A tyrosine just past a run of acidic and nonpolar helical residues is the landmark of this site on molybdenum cofactor biosynthesis protein B. Its ring offers a broad surface to an 82-residue helical minibinder. All structures and outcomes here are computed rather than measured, so even a convincing binding effect remains a prediction.

Target sequence: MSWKVAILTASDRGFRGEREDTSAQVIRELVEEEIQGEIIEYRVVPDEMDEIMAALIEMTDYHKADLILTTGGTGLGPRDVTPEATVSVIDREAPGFAEAMRMKSVEKTPRAMLSRAVCGIRGNTLIVNLPGSPKGVHENLAVIIEQLPHALGILSGREGDHG

Starting binder: MSEERKKLTGEDLKEFHALLVELAKLELEALRINPGPESQARIKAVFSEIFREIGDAPDPVELAAKKVKEAREEVERMRRRQ

Computed backbone of the complex, before any changes:
């Protein structure tokens, strides 16, 4: 049985088809290689609260993803609203993932402190915000990816909470 | 006659998604008018309610459209009180 993974890109330019979504490709490769996950849904939406919210809800409640990995919209820009959209739909925060990613990334670049990434749980789905750049995606996801199967196992009821 | 409920496909799925976006827009507006933890919890709950009901609904698009209509009427009421 493979983990059902959805990818959500929040990008005005990506939505308009003005750039290649290299970050989503990095996510796809890491998920498939490191946790043997299956990408069941991929969507690009503009940097709009309602669009991001609806996509997260559909991926959770309709598509029944075990994991949603978002890319984009986590900085300080006026159109960066992915964390707020995520908070609006989660039942509980899972702050350790976002904390670990920021702590490790700050060691490499102080710009990591500007990230407003959030991680949380809706129903049985873990939602994790990642940066917009391919390099940022790779570096941040690499920090947490080995722990994702255990977390997903707990959320799905396949494993007990040992910790 | 099929008893099995069909998965949303094609144009129905696009319409359903568009209705979810519209519902999100309306609920965010309601939250801006009346902010607070109860309103935030209501946003999360309304979508869970849709997907609980969708299993029994013969037409998921019609269900979503009904929720949008209800949310729009509520926002209009709230605006009149501002």
């Amino acid at each position: 049985m493979s983990w059902k993974v959805a990818i959500l890109t929040a990008s005005d330019r990506g939505f308009r088809g003005e750039r290649e979504d290299t970050s989503a490709q990095v996510i796809r490769e890491l998920v498939e290689e490191e946790i043997q996950g299956e990408i069941i849904e991929y969507r690009v939406v503009p940097d709009e609260m309602d669009e991001i919210m609806a996509a997260l809800i559909e991926m959770t409640d309709y598509h029944k993803a075990d994991l949603i990995l978002t890319t984009g919209g986590t900085g300080l820009g006026p159109r960066d609203v992915t964390p707020e959209a995520t908070v609006s739909v989660i039942d509980r925060e899972a702050p350790g993932f976002a904390e670990a990613m920021r702590m490790k990334s700050v060691e490499k670049t102080p710009r990591a402190m500007l990230s407003r990434a959030v991680c949380g749980i809706r129903g049985n789905t873990l939602i994790v915000n990642l940066p917009g750049s391919p390099k940022g995606v790779h570096e941040n996801l690499a920090v947490i990816i080995e722990q994702l199967p255990h977390a997903l196992g707990i959320l799905s009821g396949r494993e007990g909470d040992h910790g | 006659m099929s008893e099995e409920r069909k998965k949303l496909t094609g144009e129905d799925l696009k319409e359903f998604h568009a209705l979810l976006v519209e519902l999100a827009k309306l609920e965010l507006e309601a939250l801006r008018i009346n902010p607070g933890p109860e309103s935030q919890a209501r946003i999360k709950a309304v979508f869970s309610e849709i997907f609980r009901e969708i299993g029994d609904a013969p037409d998921p698009v019609e269900l979503a459209a009904k929720k949008v209509k209800e949310a729009r009427e509520e926002v209009e009421r709230m605006r009149r009180r501002q």

The tyrosine is target Y62, and the binder's L8, L13 and F51 gather around it. Binder helix 1 follows the target surface from E58 to M49, while helix 2 meets target I57 and the stretch from S88 to I90. Mutations always refer to the binder. Each design is compared with the reference, the best design so far, which is initially the starting binder.

## Design 1: K7S+K44L+F51Y

With K7S+K44L+F51Y, predicted affinity falls sharply. In the reference, loop residue K7 grazes target Y62, K44 hydrogen-bonds to the backbone of target I90, and F51 rests against target I57, D61 and Y62. Leucine cannot make lysine's side-chain bond, but the variant has no reliable placement, and no single mutation can be blamed.

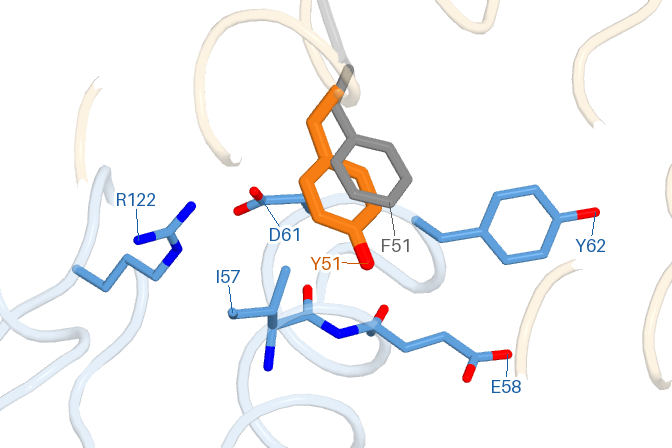
F51Y overlaid on the earlier pose near target I57, D61 and Y62, with the old side chain gray, the new one orange and target residues blue. In every panel, a dashed line is a polar contact in that particular model; a bond that most other predictions lack is treated as absent in the text.

## Design 2: L13F+K44Y

L13F+K44Y ranks worse. On helix 1, L13 lies against target Y62, whereas F13 only brushes target R43 and E58. Y44 trades target S88 and I90 for D91 and R122, hydrogen-bonding to D91. Meanwhile binder H17 loses target R43, and V21 loses target A54. The new bond apparently does not offset a loosened helix 1.

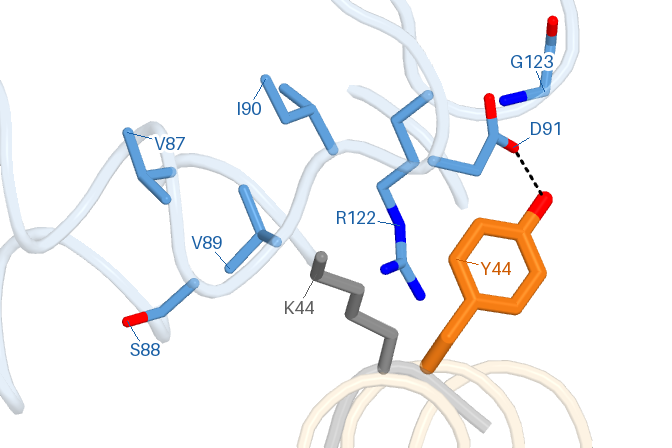
K44Y beside target S88, I90, D91 and R122.

## Design 3: V21N+F51Y

V21N+F51Y is a far poorer predicted binder and cannot be positioned with confidence. V21, on helix 1, normally fits against target D50, E51 and A54. A polar amide may suit that close fit badly, although the hydroxyl added at position 51 is not tested separately here.

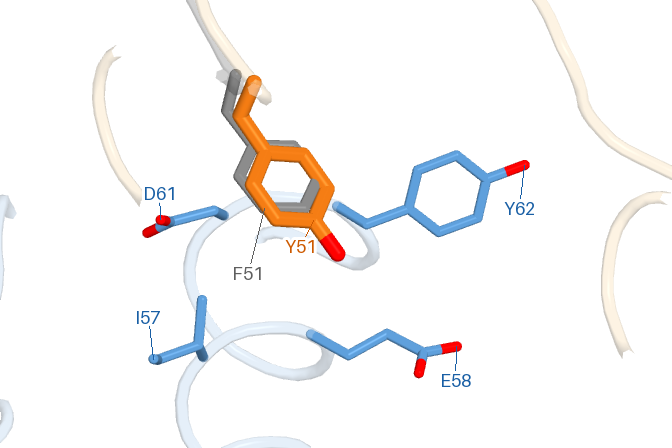
F51Y among target I57, E58, D61 and Y62.

## Design 4: K7W+K44Q

K7W+K44Q is predicted to diminish binding greatly. A bulky ring replaces a lysine that hardly reaches target Y62, and a shorter, neutral side chain replaces the one bonded to the backbone of target I90. With the binding mode uncertain, contacts cannot explain the loss.

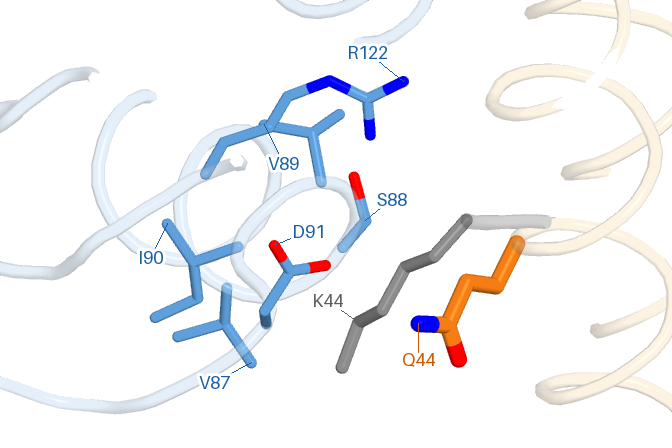
K44Q overlaid on the earlier pose near target S88, V89 and I90.

## Design 5: H17Y+V21A+K25I

H17Y+V21A+K25I ranks far worse, with no trustworthy pose. All three positions lie on the contact face of helix 1: H17 hydrogen-bonds to target R43 and E58, V21 covers target A54, and K25 lies against target D50. Enlarging one, shrinking the next and removing the last one's charge may spoil the fit jointly.

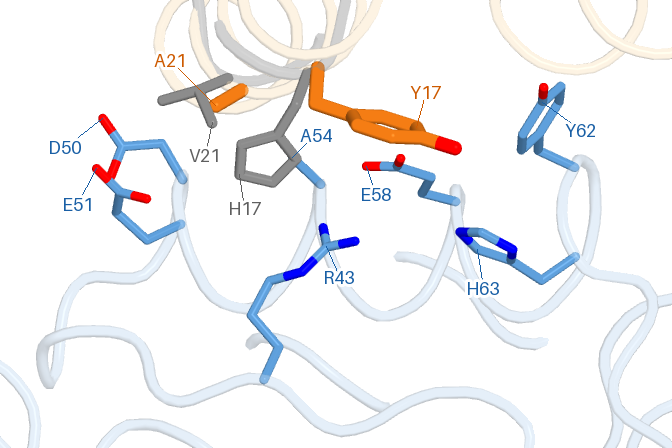
H17Y+V21A overlaid on the earlier pose near target R43, D50, A54 and E58.

## Design 6: L13M+E27Q+R52K

Predicted affinity rises with L13M+E27Q+R52K, which becomes the reference. M13 keeps leucine's contact with target Y62 and also reaches target E58, plausibly because methionine is longer and more flexible. Positions 27 and 52 have no persistent target contact before or after. M13 is the visible explanation, but it is not isolated.

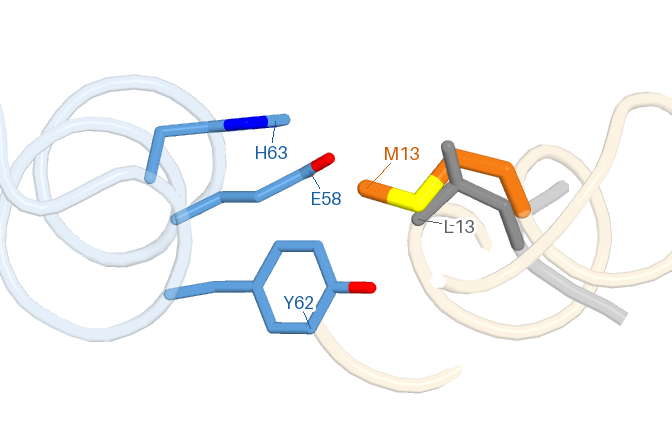
L13M beside target E58, Y62 and H63.

## Design 7: K25P+K44L+S48N

K25P+K44L+S48N makes a much poorer predicted binder, whose placement is unresolved. The reference has K25 against target D50, K44 along target S88 to I90, and S48 just reaching target D61 and R122. Proline lacks the backbone NH that a helix needs, so damage to helix 1 is a reasonable guess.

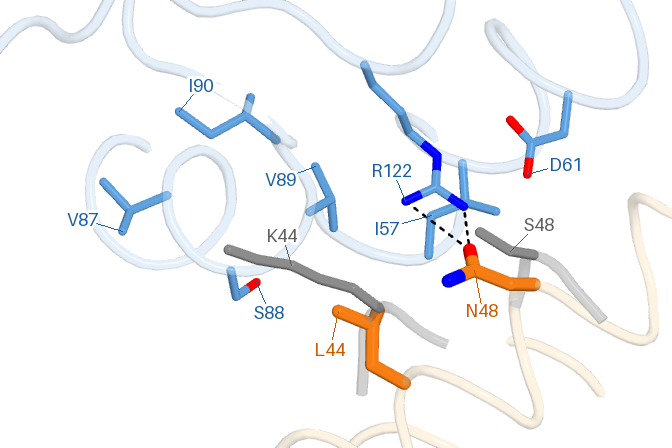
K44L+S48N near target D61, S88, I90 and R122.

## Design 8: H17R

H17R alone is predicted to boost binding and is carried forward. Histidine hydrogen-bonds to target R43 and E58 and touches target A54 and A55. Arginine instead forms salt bridges with target E41 and E58 and lies along R43, despite their like charges. A long, flexible hydrogen-bond donor seems to suit this charged patch.

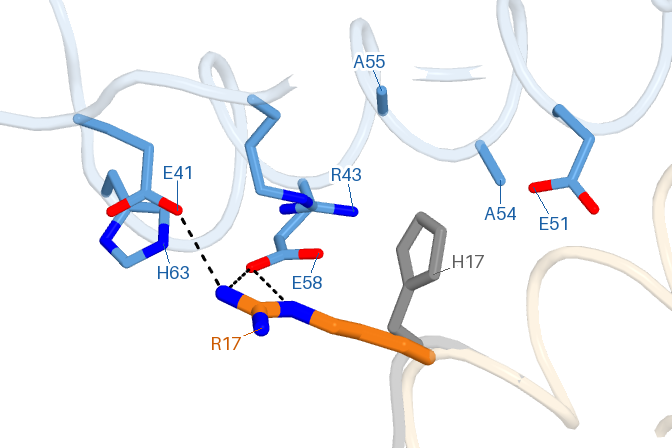
H17R among target E41, R43, A54 and E58.

## Design 9: R5Q+K6S+V21L

Predicted affinity falls with R5Q+K6S+V21L, so the reference stays. Q5 removes a positive charge near target K64 and, like S6, only skims target Y62. L21 retains target D50 and E51 but loses A54. Leucine may fit this spot less neatly than valine, though the loop mutations could contribute.

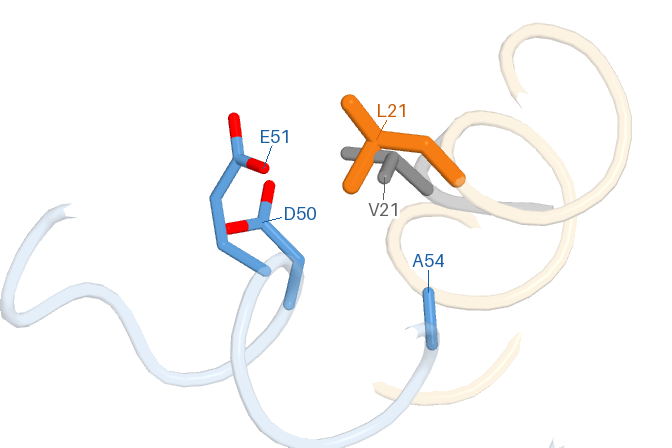
V21L beside target D50, E51 and A54.

## Design 10: F51Y

F51Y alone ranks about level and is not kept. Tyrosine preserves phenylalanine's contacts with target I57, D61 and Y62 and adds E58. The hydroxyl appears tolerated, which points suspicion at the accompanying mutations in designs 1 and 3, notably V21N, although the reference has since changed.

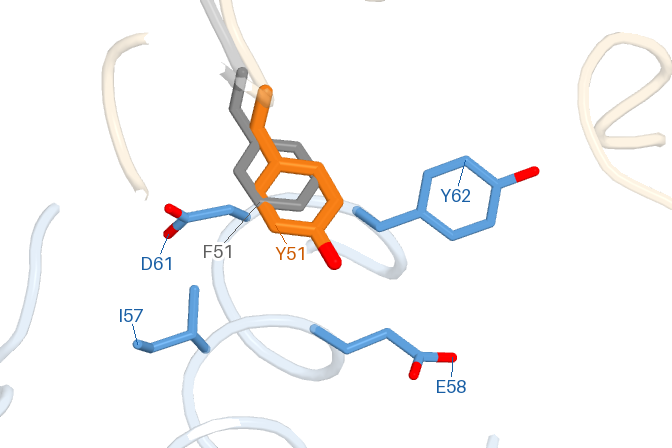
F51Y among target I57, E58, D61 and Y62.

## Design 11: K7N

K7N leaves predicted affinity essentially unchanged, and the reference stands. The faint contact with target Y62 disappears, as does the backbone hydrogen bond from binder L8 to that tyrosine. Neither seems essential here.

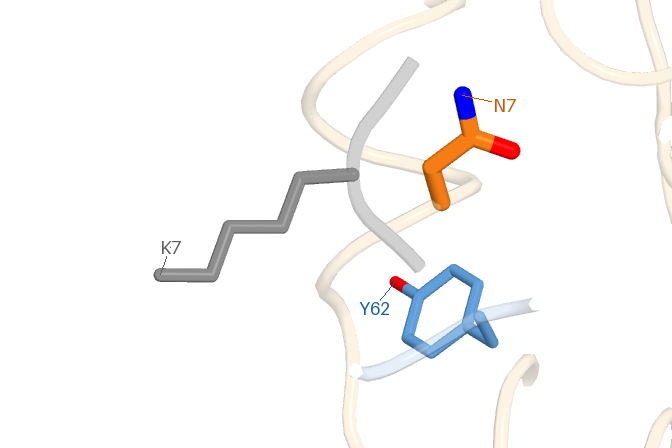
K7N near target Y62.

## Design 12: R17Y+A24K

R17Y+A24K ranks far worse and yields no dependable pose. Tyrosine cannot reproduce arginine's salt bridges with target E41 and E58. Lysine also brings a long side chain to where little A24 sits against target D50 and M53, so crowding is another possible cause.

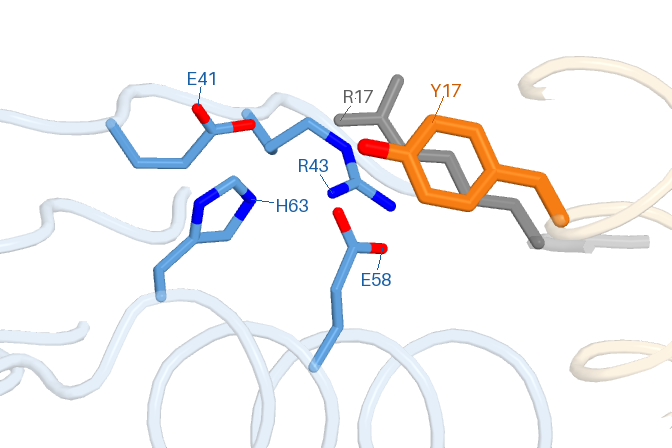
R17Y overlaid on the earlier pose near target E41, R43 and E58.

## Design 13: R17D+K25H+F47D

R17D+K25H+F47D is predicted to diminish binding severely. D17 would face the acidic target E41 and E58, H25 gives up most of the positive charge beside target D50, and D47 puts a carboxylate where a ring covers target I57. Each looks unfavorable, but the pose is too uncertain to check.

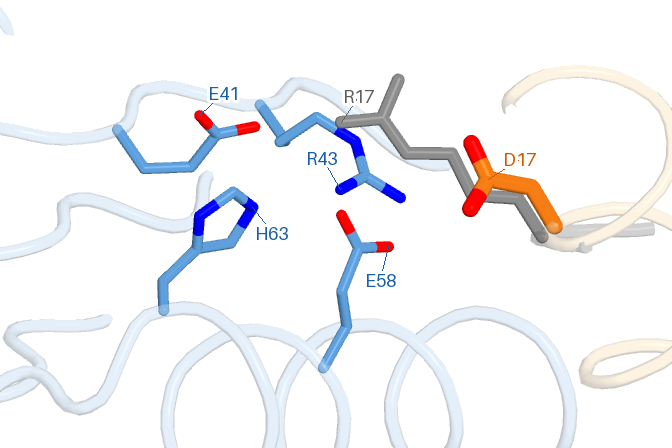
R17D overlaid on the earlier pose near target E41, R43 and E58.

## Design 14: L20V+A24K+L28I

Predicted affinity drops steeply with L20V+A24K+L28I, and the binder shifts. V20 settles against target A54 and I57, where leucine only skims A54 and E58. K24 leaves target D50 and bonds to the backbone of target S88. I28 loses leucine's hold on target M49, D50 and M53, and binder R17 loses target E41.

New salt bridges, from binder K25 to target D50 and binder D56 to target K64, do not rescue the design. Lysine at 24 may push helix 1 out of place, though it is never tested alone.

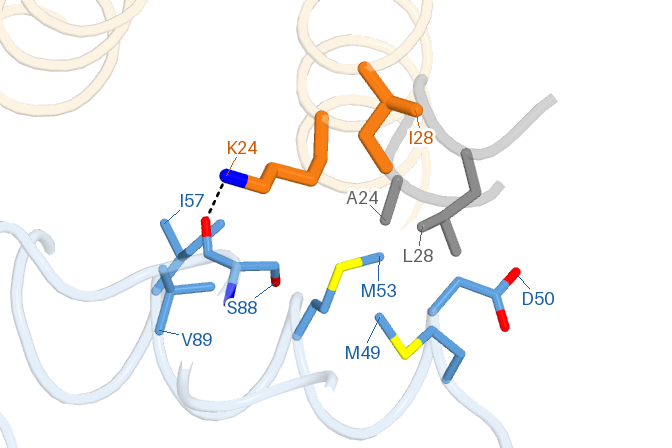
A24K+L28I near target M49, D50, M53 and S88.

## Design 15: R42E+F51Y

R42E+F51Y is a better predicted binder and becomes the reference. Position 42, on helix 2, makes no lasting target contact either way. Y51 now rests only on target I57, which binder F47 releases, while binder F16 gains target Y62 and L20 settles onto target A54 and E58. Since F51Y alone is neutral, R42E or the pairing probably matters, by a route the contacts do not reveal.

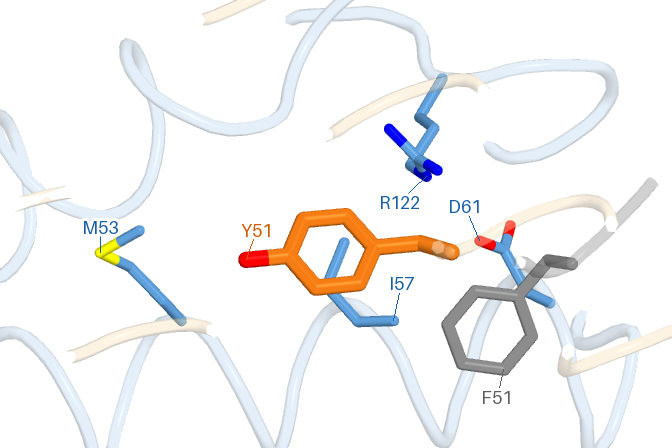
F51Y near target M53, I57, D61 and R122, with the old binder overlaid on the new pose.

## Design 16: R5M+R17Q

R5M+R17Q ranks about the same and is not adopted. M5 abandons arginine's bond to the backbone of target Y62, but also removes the charge near target K64. Q17 loses the salt bridges, yet still lies along target R43 and hydrogen-bonds to E58. Reach and hydrogen bonding may matter more than charge at 17, unless the two mutations offset each other.

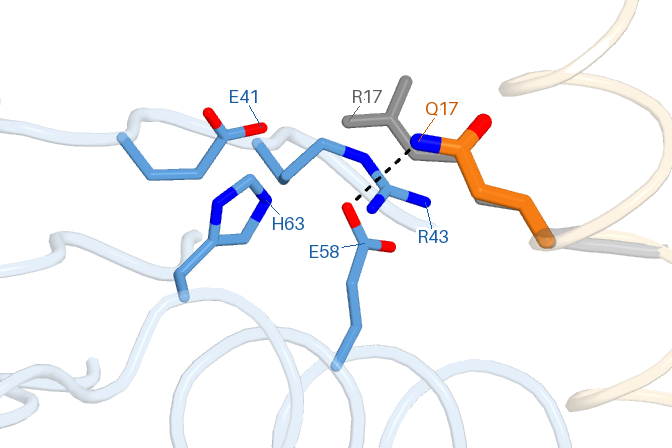
R17Q among target E41, R43 and E58.

## Design 17: K44L

Predicted affinity holds steady with K44L, and the reference remains. Leucine keeps contact with target S88 but loses the bonds to the backbone of target V87 and I90, while binder Q27 gains one to the backbone of target S88. Lysine seems dispensable here, so K44L alone is an unlikely explanation for designs 1 and 7.

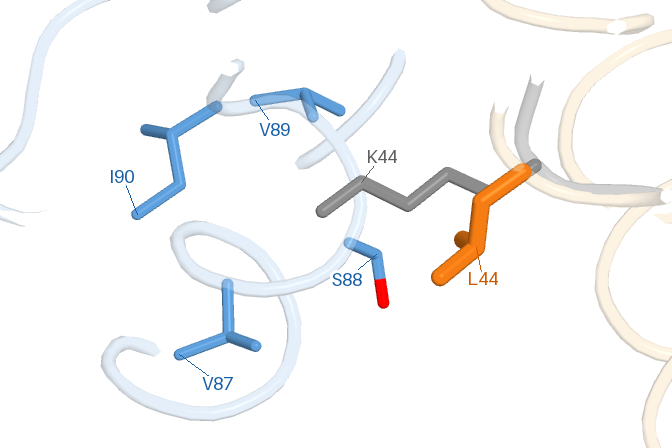
K44L beside target V87, S88 and I90.

## Design 18: K6E+K44Y+P60V

K6E+K44Y+P60V ranks level with the reference and is not retained. E6 loses a slight contact with target Y62, and L8 loses its backbone bond there, while V60 on helix 3 touches the tyrosine as proline does. Y44 behaves like L44, keeping target S88 as Q27 bonds to that residue's backbone. This tolerance hints that L13F is the costlier part of design 2.

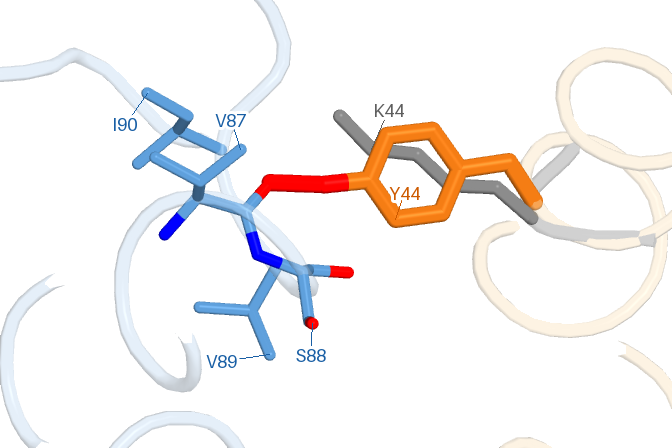
K44Y beside target V87, S88 and I90.

## What the target wants

The best design is design 15, which carries L13M+H17R+E27Q+R42E+F51Y+R52K. It ranks far better than the start, and its interface is modelled with confidence.

Final binder: MSEERKKLTGEDMKEFRALLVELAKLQLEALRINPGPESQAEIKAVFSEIYKEIGDAPDPVELAAKKVKEAREEVERMRRRQ

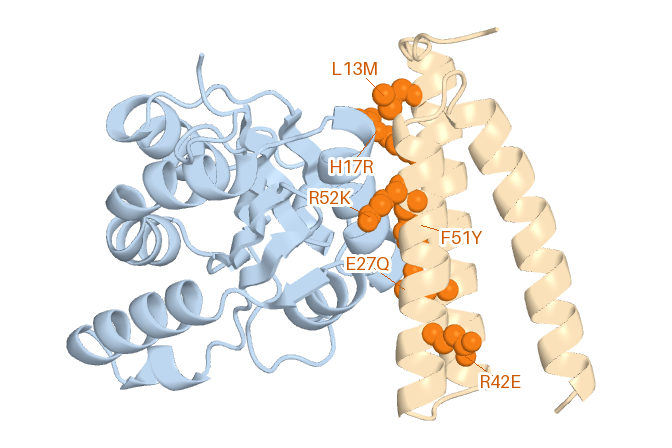
The final complex, with the target pale blue, the binder pale orange and side chains that differ from the start as orange spheres.

The predictions favor nonpolar cover for target Y62, supplied by binder L8, M13, F16 and P60, with methionine looking preferable to phenylalanine at 13. At 17 they favor a long polar side chain that reaches target E58. Arginine gives the only improvement traced to a single mutation, and glutamine appears tolerated.

Further along helix 1, the favored designs keep L20 against target A54 and E58, compact V21 and A24 against the surface around target D50, M53 and A54, K25 beside D50, and L28 on target M49 and M53. On helix 2, either phenylalanine or tyrosine at 51 covers target I57. Position 44 and the N-terminal loop accept some substitutions with little predicted change.

The predictions discourage tyrosine or aspartate at 17, replacing V21, lysine at 24, proline within helix 1 and an acid at 47. These warnings all come from combined mutations, so each is an inference, but together they favor preserving the close fit of helix 1.